Mutational analysis of a minibinder against Mytilus xylosyltransferase oxt-like

The binder covered a surface of xylosyltransferase oxt-like from Mytilus made up of a largely hydrophobic strand and loop, a neighbouring helix, and nearby polar and aromatic side chains. All structures and binding effects described here are computational predictions, not measurements.

Target sequence: MNPDVSPTAAVSCLIKTCQNGNCVNDSCQCTPNYAGDYCQKAYSLSGCYWNDLPVELIIPLITPQICVDACIKGSYEYAGLRIGYRCKCGTNISDPFQAAMSACDVDCNGDSAYKCGGAQAMSIYHIV

Starting binder sequence: KKTIEEITILYLNSLSLEELKEYLKAVEQEMKTNKGNSYDQRKNLKKIIKILKIFIKEKKKKQ

Backbone model:
């Protein structure tokens, strides 16, 4: 266990200014298609892909915005969602292999209004 | 580029105490119900549980 693992204090809404969202309880609540600590990054769905991405996080109550935000924290340019709760991050879609959108048919565990990839395919978002 | 561990720490640091508690419940449930997980997936879940418990304790001290 790394001894440096501990939380840091959130920046107060009294001094925090969110670009594309509102500050609530010391965190920015971003409008759709924006993410980041200050909602400063736009993102959009690139499509459904058979490709993989190298960095995996498990986010049990995932939404596309939550996964994108995690990937922004790692300085990645792509966020991919698979099997309703897995988040993957990468720098590019090397040699893209696009799937039909029907292959990305699994609802996001955190919000069933969105699809979070499929059993084998990944819903991939580009972060601008 | 950051590692999986670094990203996890930054993500968890952005969560409130209540969100951390909900996350811990969800990860513990995933460990119990997904017994067919690969060795690497289960190892990663165990790491996340340890980190979550640390973060919850630390955030409780600051309230």
């Amino acid at each position: 266990m790394n001894p440096d693992v501990s939380p840091t204090a959130a920046v107060s809404c009294l001094i925090k200014t969110c670009q594309n969202g509102n500050c609530v309880n010391d965190s920015c609540q971003c409008t759709p298609n924006y993410a980041g600590d200050y909602c400063q990054k736009a993102y959009s769905l690139s499509g459904c892909y058979w490709n993989d991405l190298p960095v995996e996080l498990i986010i049990p109550l995932i939404t596309p915005q939550i996964c994108v935000d995690a990937c922004i924290k790692g300085s990645y340019e792509y966020a991919g969602l698979r099997i309703g709760y897995r988040c993957k991050c990468g720098t590019n879609i090397s040699d893209p292999f696009q799937a039909a959108m029907s292959a990305c048919d699994v609802d996001c565990n955190g919000d069933s209004a969105y699809k979070c990839g499929g059993a084998q395919a990944m819903s991939i978002y580009h972060i601008v | 580029k950051k590692t999986i561990e670094e990203i996890t720490i930054l993500y968890l640091n952005s969560l409130s105490l209540e969100e951390l508690k909900e996350y811990l419940k969800a990860v513990e449930q995933e460990m119990k119900t997904n017994k067919g997980n690969s060795y690497d997936q289960r190892k990663n879940l165990k790491k996340i549980i340890k980190i979550l418990k640390i973060f919850i304790k630390e955030k409780k001290k600051k309230q």

The 63-residue starting binder had no reliably modelled position on the target. Each variant was made from, and compared with, the best design up to that point, called the working design. Mutations always refer to the binder.

S16T added a methyl group to a loop serine with no assignable contacts. The variant was predicted to bind about as well as the starting design. Its placement remained uncertain, and the mutation was not kept.

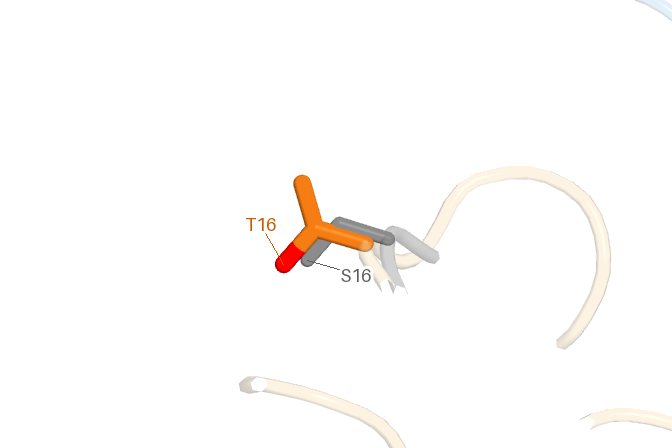
S16T, with no target residue near enough to draw; close-ups show the old side chain in gray, the new one in orange and target residues in blue. The close-ups each come from a single predicted structure, whose polar contacts are dashed; only those that persist from model to model count as bonds in the text.

E30F replaced a helix 2 glutamate, also without assignable contacts, with an aromatic ring. It was predicted to benefit binding and entered the working design. The binder now had a defined pose, with Phe30 against target Pro60 and Tyr85. These ring-shaped side chains probably suited a nonpolar partner better than a carboxylate.

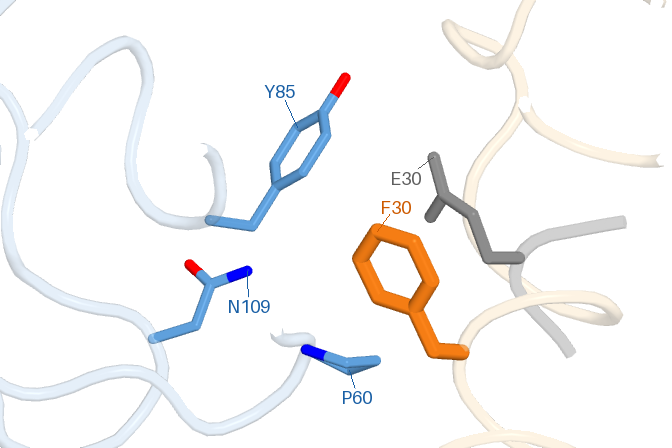
E30F with target Pro60, Tyr85 and Asn109.

K1E reversed the charge of the N-terminal lysine, which formed a salt bridge with target Glu77, hydrogen-bonded to the Ser75 backbone and lay against Ser75, Tyr76 and Thr91. The variant was a much weaker predicted binder than the working design. No dependable pose remained, plausibly because glutamate could not donate the hydrogen bond and would repel Glu77.

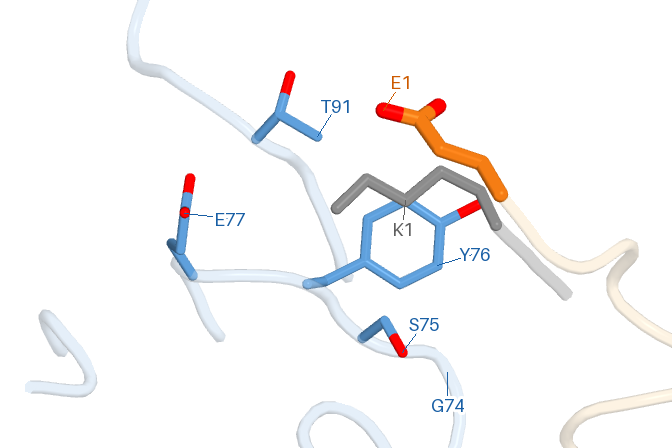
K1E with target Ser75, Tyr76, Glu77 and Thr91.

Y11E changed a helix 1 tyrosine that rested on target Ile66. The binding outlook was strongly negative, and the binder could no longer be placed with confidence. A charged group was probably a poor substitute for an aromatic ring against isoleucine, especially with target Asp69 nearby.

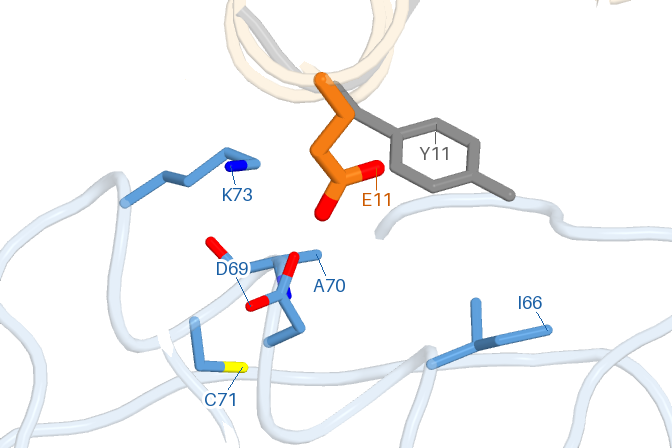
Y11E, laid onto the earlier pose, with target Ile66, Asp69, Ala70 and Lys73.

K1R/F30A/Q41E altered the lysine paired with target Glu77, the phenylalanine on Pro60 and Tyr85, and a helix 3 glutamine touching Ile58. Carrying these mutations, the binder was expected to bind far more weakly, and its pose became uncertain. Removing the Phe30 ring was a plausible cause, but arginine, although still positive, was not tested alone.

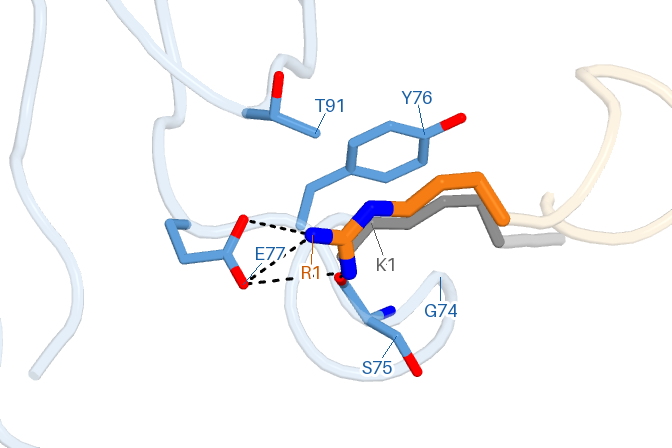
K1R with target Ser75, Tyr76, Glu77 and Thr91.

N13T replaced a helix 1 asparagine that touched target Pro7 and Thr8 and hydrogen-bonded to the backbone and side chain of Thr8. The variant was modelled as a weaker binder, without a settled pose. Threonine branches close to the backbone and may have fitted this helical position poorly.

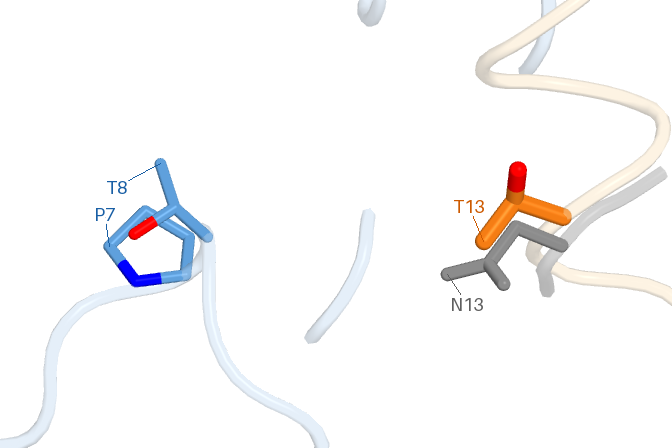
N13T with target Pro7 and Thr8.

K1Y/E19D/E58Q changed the salt-bridging lysine, a helix 2 glutamate with no steady target contact, and a helix 3 glutamate touching target Pro7. The combination was predicted to be detrimental and gave no reliable placement. Tyrosine could not supply the charge that paired with Glu77, though the other mutations may have contributed.

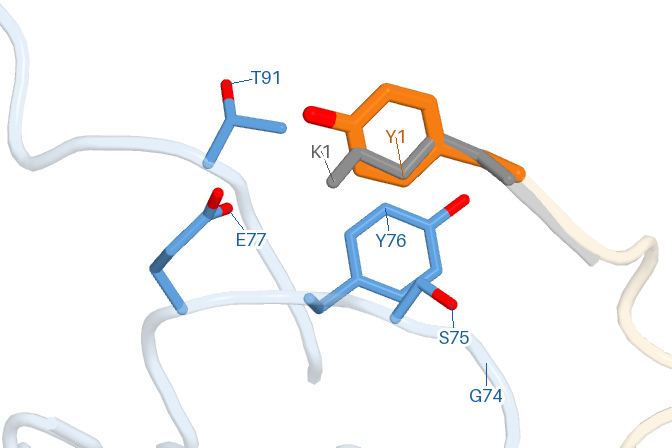
K1Y with target Ser75, Tyr76, Glu77 and Thr91.

K1Q/F55M paired a neutral amide in place of that lysine with replacement of a helix 3 phenylalanine lying on target Val5, Ser6 and Pro7. This variant was a far weaker predicted binder, again with an unresolved pose. Loss of the salt bridge, the aromatic packing or both could have been responsible.

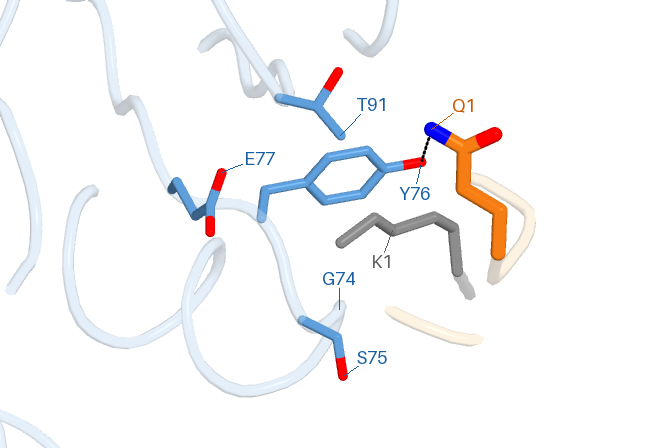
K1Q with target Ser75, Tyr76, Glu77 and Thr91.

A26S/N44Q changed a helix 2 alanine against target Leu61 and a helix 3 asparagine that made no steady contact. The binding outlook was strongly positive, and both mutations joined the working design. Ser26 stayed against Leu61, while Gln44 packed on target Leu57 and hydrogen-bonded to the backbone of Glu56 and Ile58. Elsewhere, binder Glu22 reached Leu61 and binder Ile7 left Leu57. The extra methylene of glutamine probably brought its amide within reach of the target backbone, although neither mutation was tested separately.

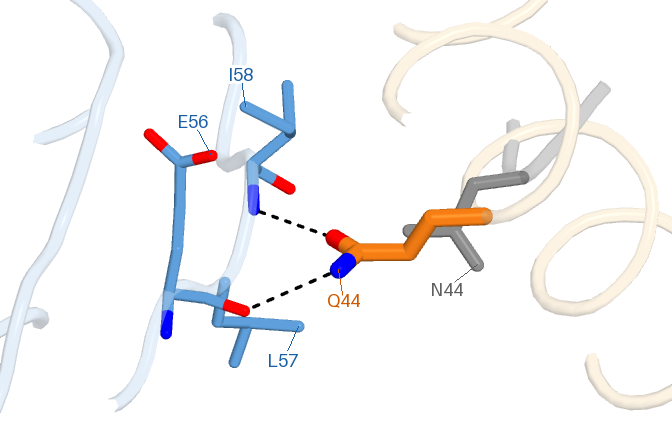
N44Q with target Glu56, Leu57 and Ile58.

Q41E, on its own, put a negative charge on the glutamine touching target Ile58. Carrying it, the binder was expected to bind more weakly. Glu41 kept the Ile58 contact and gained a hydrogen bond to target Tyr85 and a salt bridge with Arg86, but sat close to Glu56. Among other rearrangements, binder Glu22 and Tyr23 lost their packing on Leu61 and Pro60. Repulsion and lost packing apparently outweighed the new bonds.

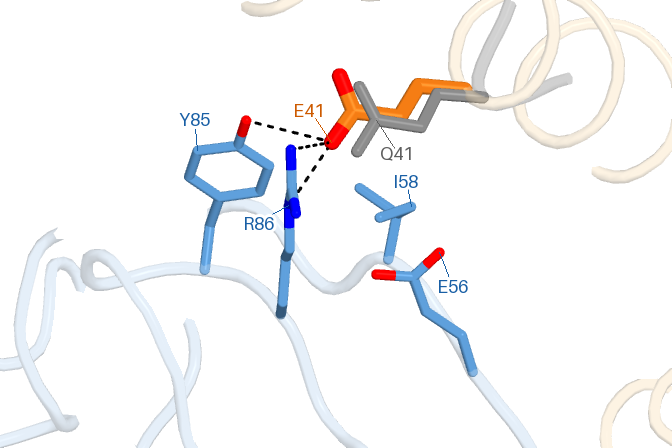
Q41E with target Glu56, Ile58, Tyr85 and Arg86.

K1F/L10Y/V27I changed the N-terminal lysine, a helix 1 leucine against target Lys73 and a helix 2 valine against Pro60. The variant was modelled as a much weaker binder and had no trustworthy pose. Phenylalanine could make neither of the lysine's polar bonds, and the larger residues at 10 and 27 may also have crowded the interface.

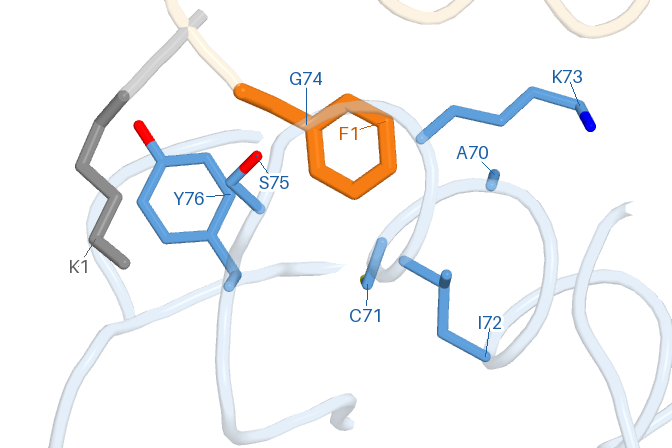
K1F, laid onto the earlier pose, with target Lys73, Gly74, Ser75 and Tyr76.

S16T was tested again in the current working design, where the serine made no steady target contact. It was predicted to be neutral and was not kept. Thr16 made no steady contact either, consistent with a position outside the interface.

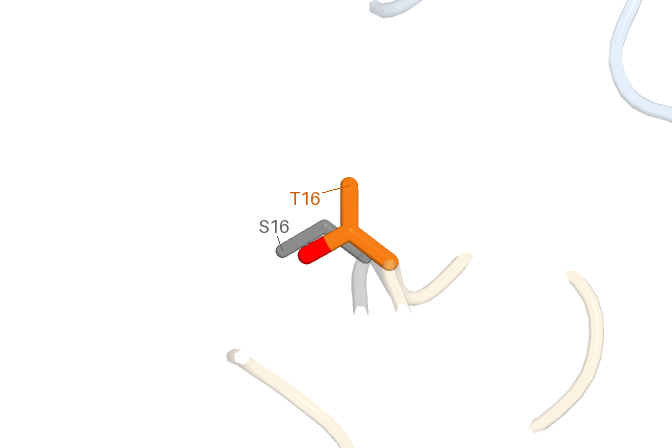
S16T, with no target residue close enough to be drawn.

E5A/Q44M replaced a helix 1 glutamate touching target Met1 and the glutamine bonded to the backbone of Glu56 and Ile58. This variant was a weaker predicted binder. Ala5 lost its contact, and Met44 packed on Ile58 without the hydrogen bonds. New contacts from binder Ile7 to Leu57 and Tyr11 to Ile59 apparently did not compensate. The result suggested that an amide suited position 44, though E5A may have shared in the loss.

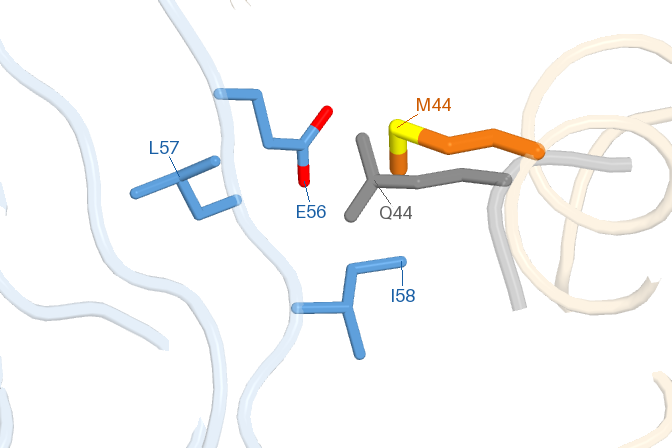
Q44M with target Glu56, Leu57 and Ile58.

S26G removed the small side chain resting on target Leu61. The binding outlook was strongly negative. Gly26 only grazed Pro60 and Leu61, binder Glu22 left Leu61, and Tyr23 lost a hydrogen bond to the backbone of target Ile58, although binder Ile7 and Leu45 gained contacts. Glycine may have loosened helix 2 where it met the target loop.

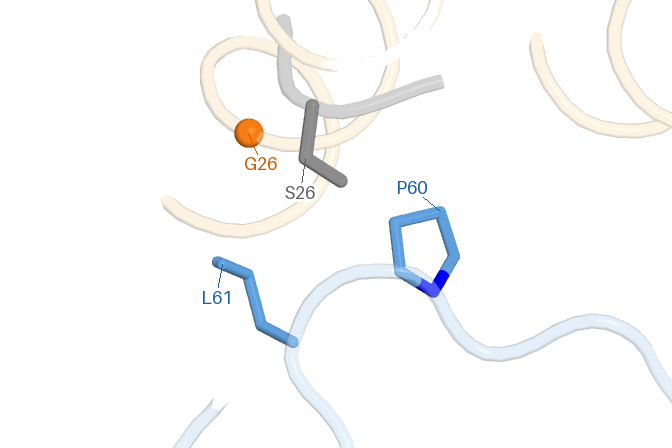
S26G with target Pro60 and Leu61.

I4P/N13G/I48S changed a helix 1 isoleucine on target Val55, the asparagine bonded to Thr8, and a helix 3 isoleucine only lightly touching Leu57 and Ile58. Carrying these mutations, the binder was expected to bind more strongly, and it became the working design. The pose shifted: Pro4 remained on Val55, Gly13 made no steady contact, and Ser48 met target Pro60. Binder Ile7 and Tyr11 gained packing on Leu57 and Ile59, Tyr23 traded its hydrogen bond with the Ile58 backbone for one with Pro60, and Glu22 and Ser26 left Leu61. Smaller side chains may have allowed a better fit, but no single mutation could be credited. The bonds to Thr8 were evidently dispensable in this setting.

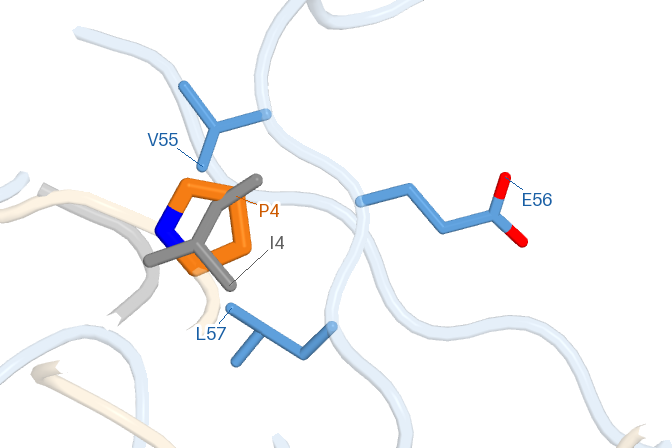
I4P with target Val55, Glu56 and Leu57.

K1H/Y23F/Q41E changed the lysine paired with target Glu77, the helix 2 tyrosine that packed on and hydrogen-bonded to Pro60, and the glutamine now resting on Tyr85. The variant was modelled as a weaker binder. In a shifted pose, His1 only brushed Tyr76 and Thr91, Phe23 moved to Ile59, and Glu41 again bonded to Tyr85 and Arg86 while lying near Glu56. Binder Phe30 moved from Leu61 to Pro60 and Tyr85. Lost polar bonds at positions 1 and 23 and charge repulsion at 41 could each have contributed.

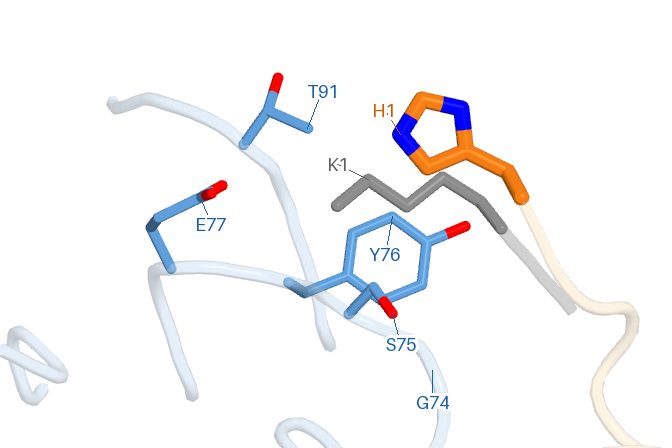
K1H with target Ser75, Tyr76, Glu77 and Thr91.

K1H/Y23F changed the same lysine and tyrosine while leaving Gln41 intact. It was predicted to be detrimental, so Q41E was not needed to produce a loss. His1 packed on target Tyr76 and Thr91, and Phe23 on Pro60, but the salt bridge and both backbone hydrogen bonds were gone. Packing alone seemed insufficient, though the two positions were not separated.

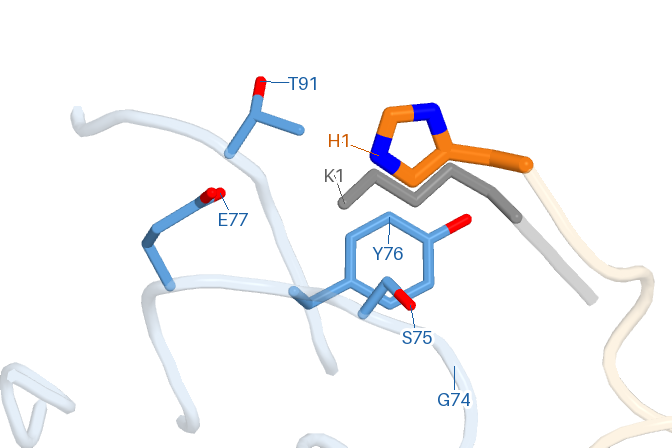
K1H, in the double mutant, with target Ser75, Tyr76, Glu77 and Thr91.

The best design overall carried I4P/N13G/A26S/E30F/N44Q/I48S. It was predicted to bind far better than the starting binder, with a confidently modelled interface.

Final binder sequence: KKTPEEITILYLGSLSLEELKEYLKSVEQFMKTNKGNSYDQRKQLKKSIKILKIFIKEKKKKQ

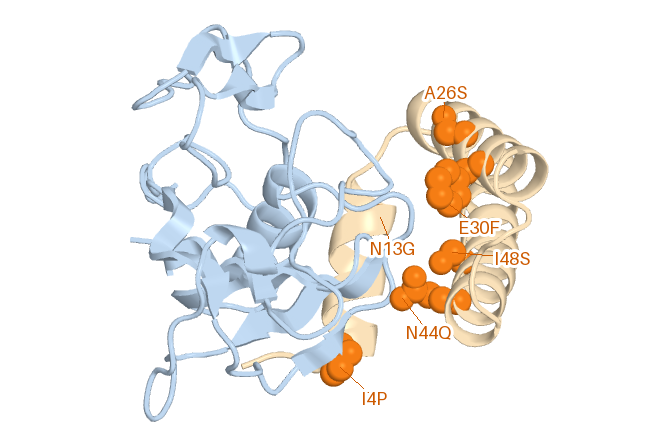
The final complex, with the target in pale blue, the binder in pale orange and side chains that differ from the start as orange spheres.

The predictions favored lysine at binder position 1, pairing with target Glu77 and bonding to the Ser75 backbone; every variant replacing it fared worse, although only K1E was tested alone. Beside it, the Lys2 backbone bonded to target Gly74 and Tyr76. Helix 1 supplied nonpolar and aromatic packing, with Pro4 on target Val55, Ile7 on Leu57, Ala70, Gly74 and Tyr76, Leu10 on Lys73, and Tyr11 on Ile59, Ile66, Asp69 and Lys73.

At the target's Pro60 and Leu61 loop, the models favored a hydrogen-bonding tyrosine at binder position 23, with valine at 27 and an aromatic ring at 30, which finally lay on Leu61 and Asn109. On helix 3 they favored neutral glutamines at 41 and 44, which in the final pose packed on target Tyr85 and, for Gln44, Ile58, without its earlier backbone bonds. Binder Lys47 also covered Ile58, and the small Ser48 met Pro60. The predictions argued against negative charge at binder positions 1, 11 and 41, threonine at 13 and glycine at 26.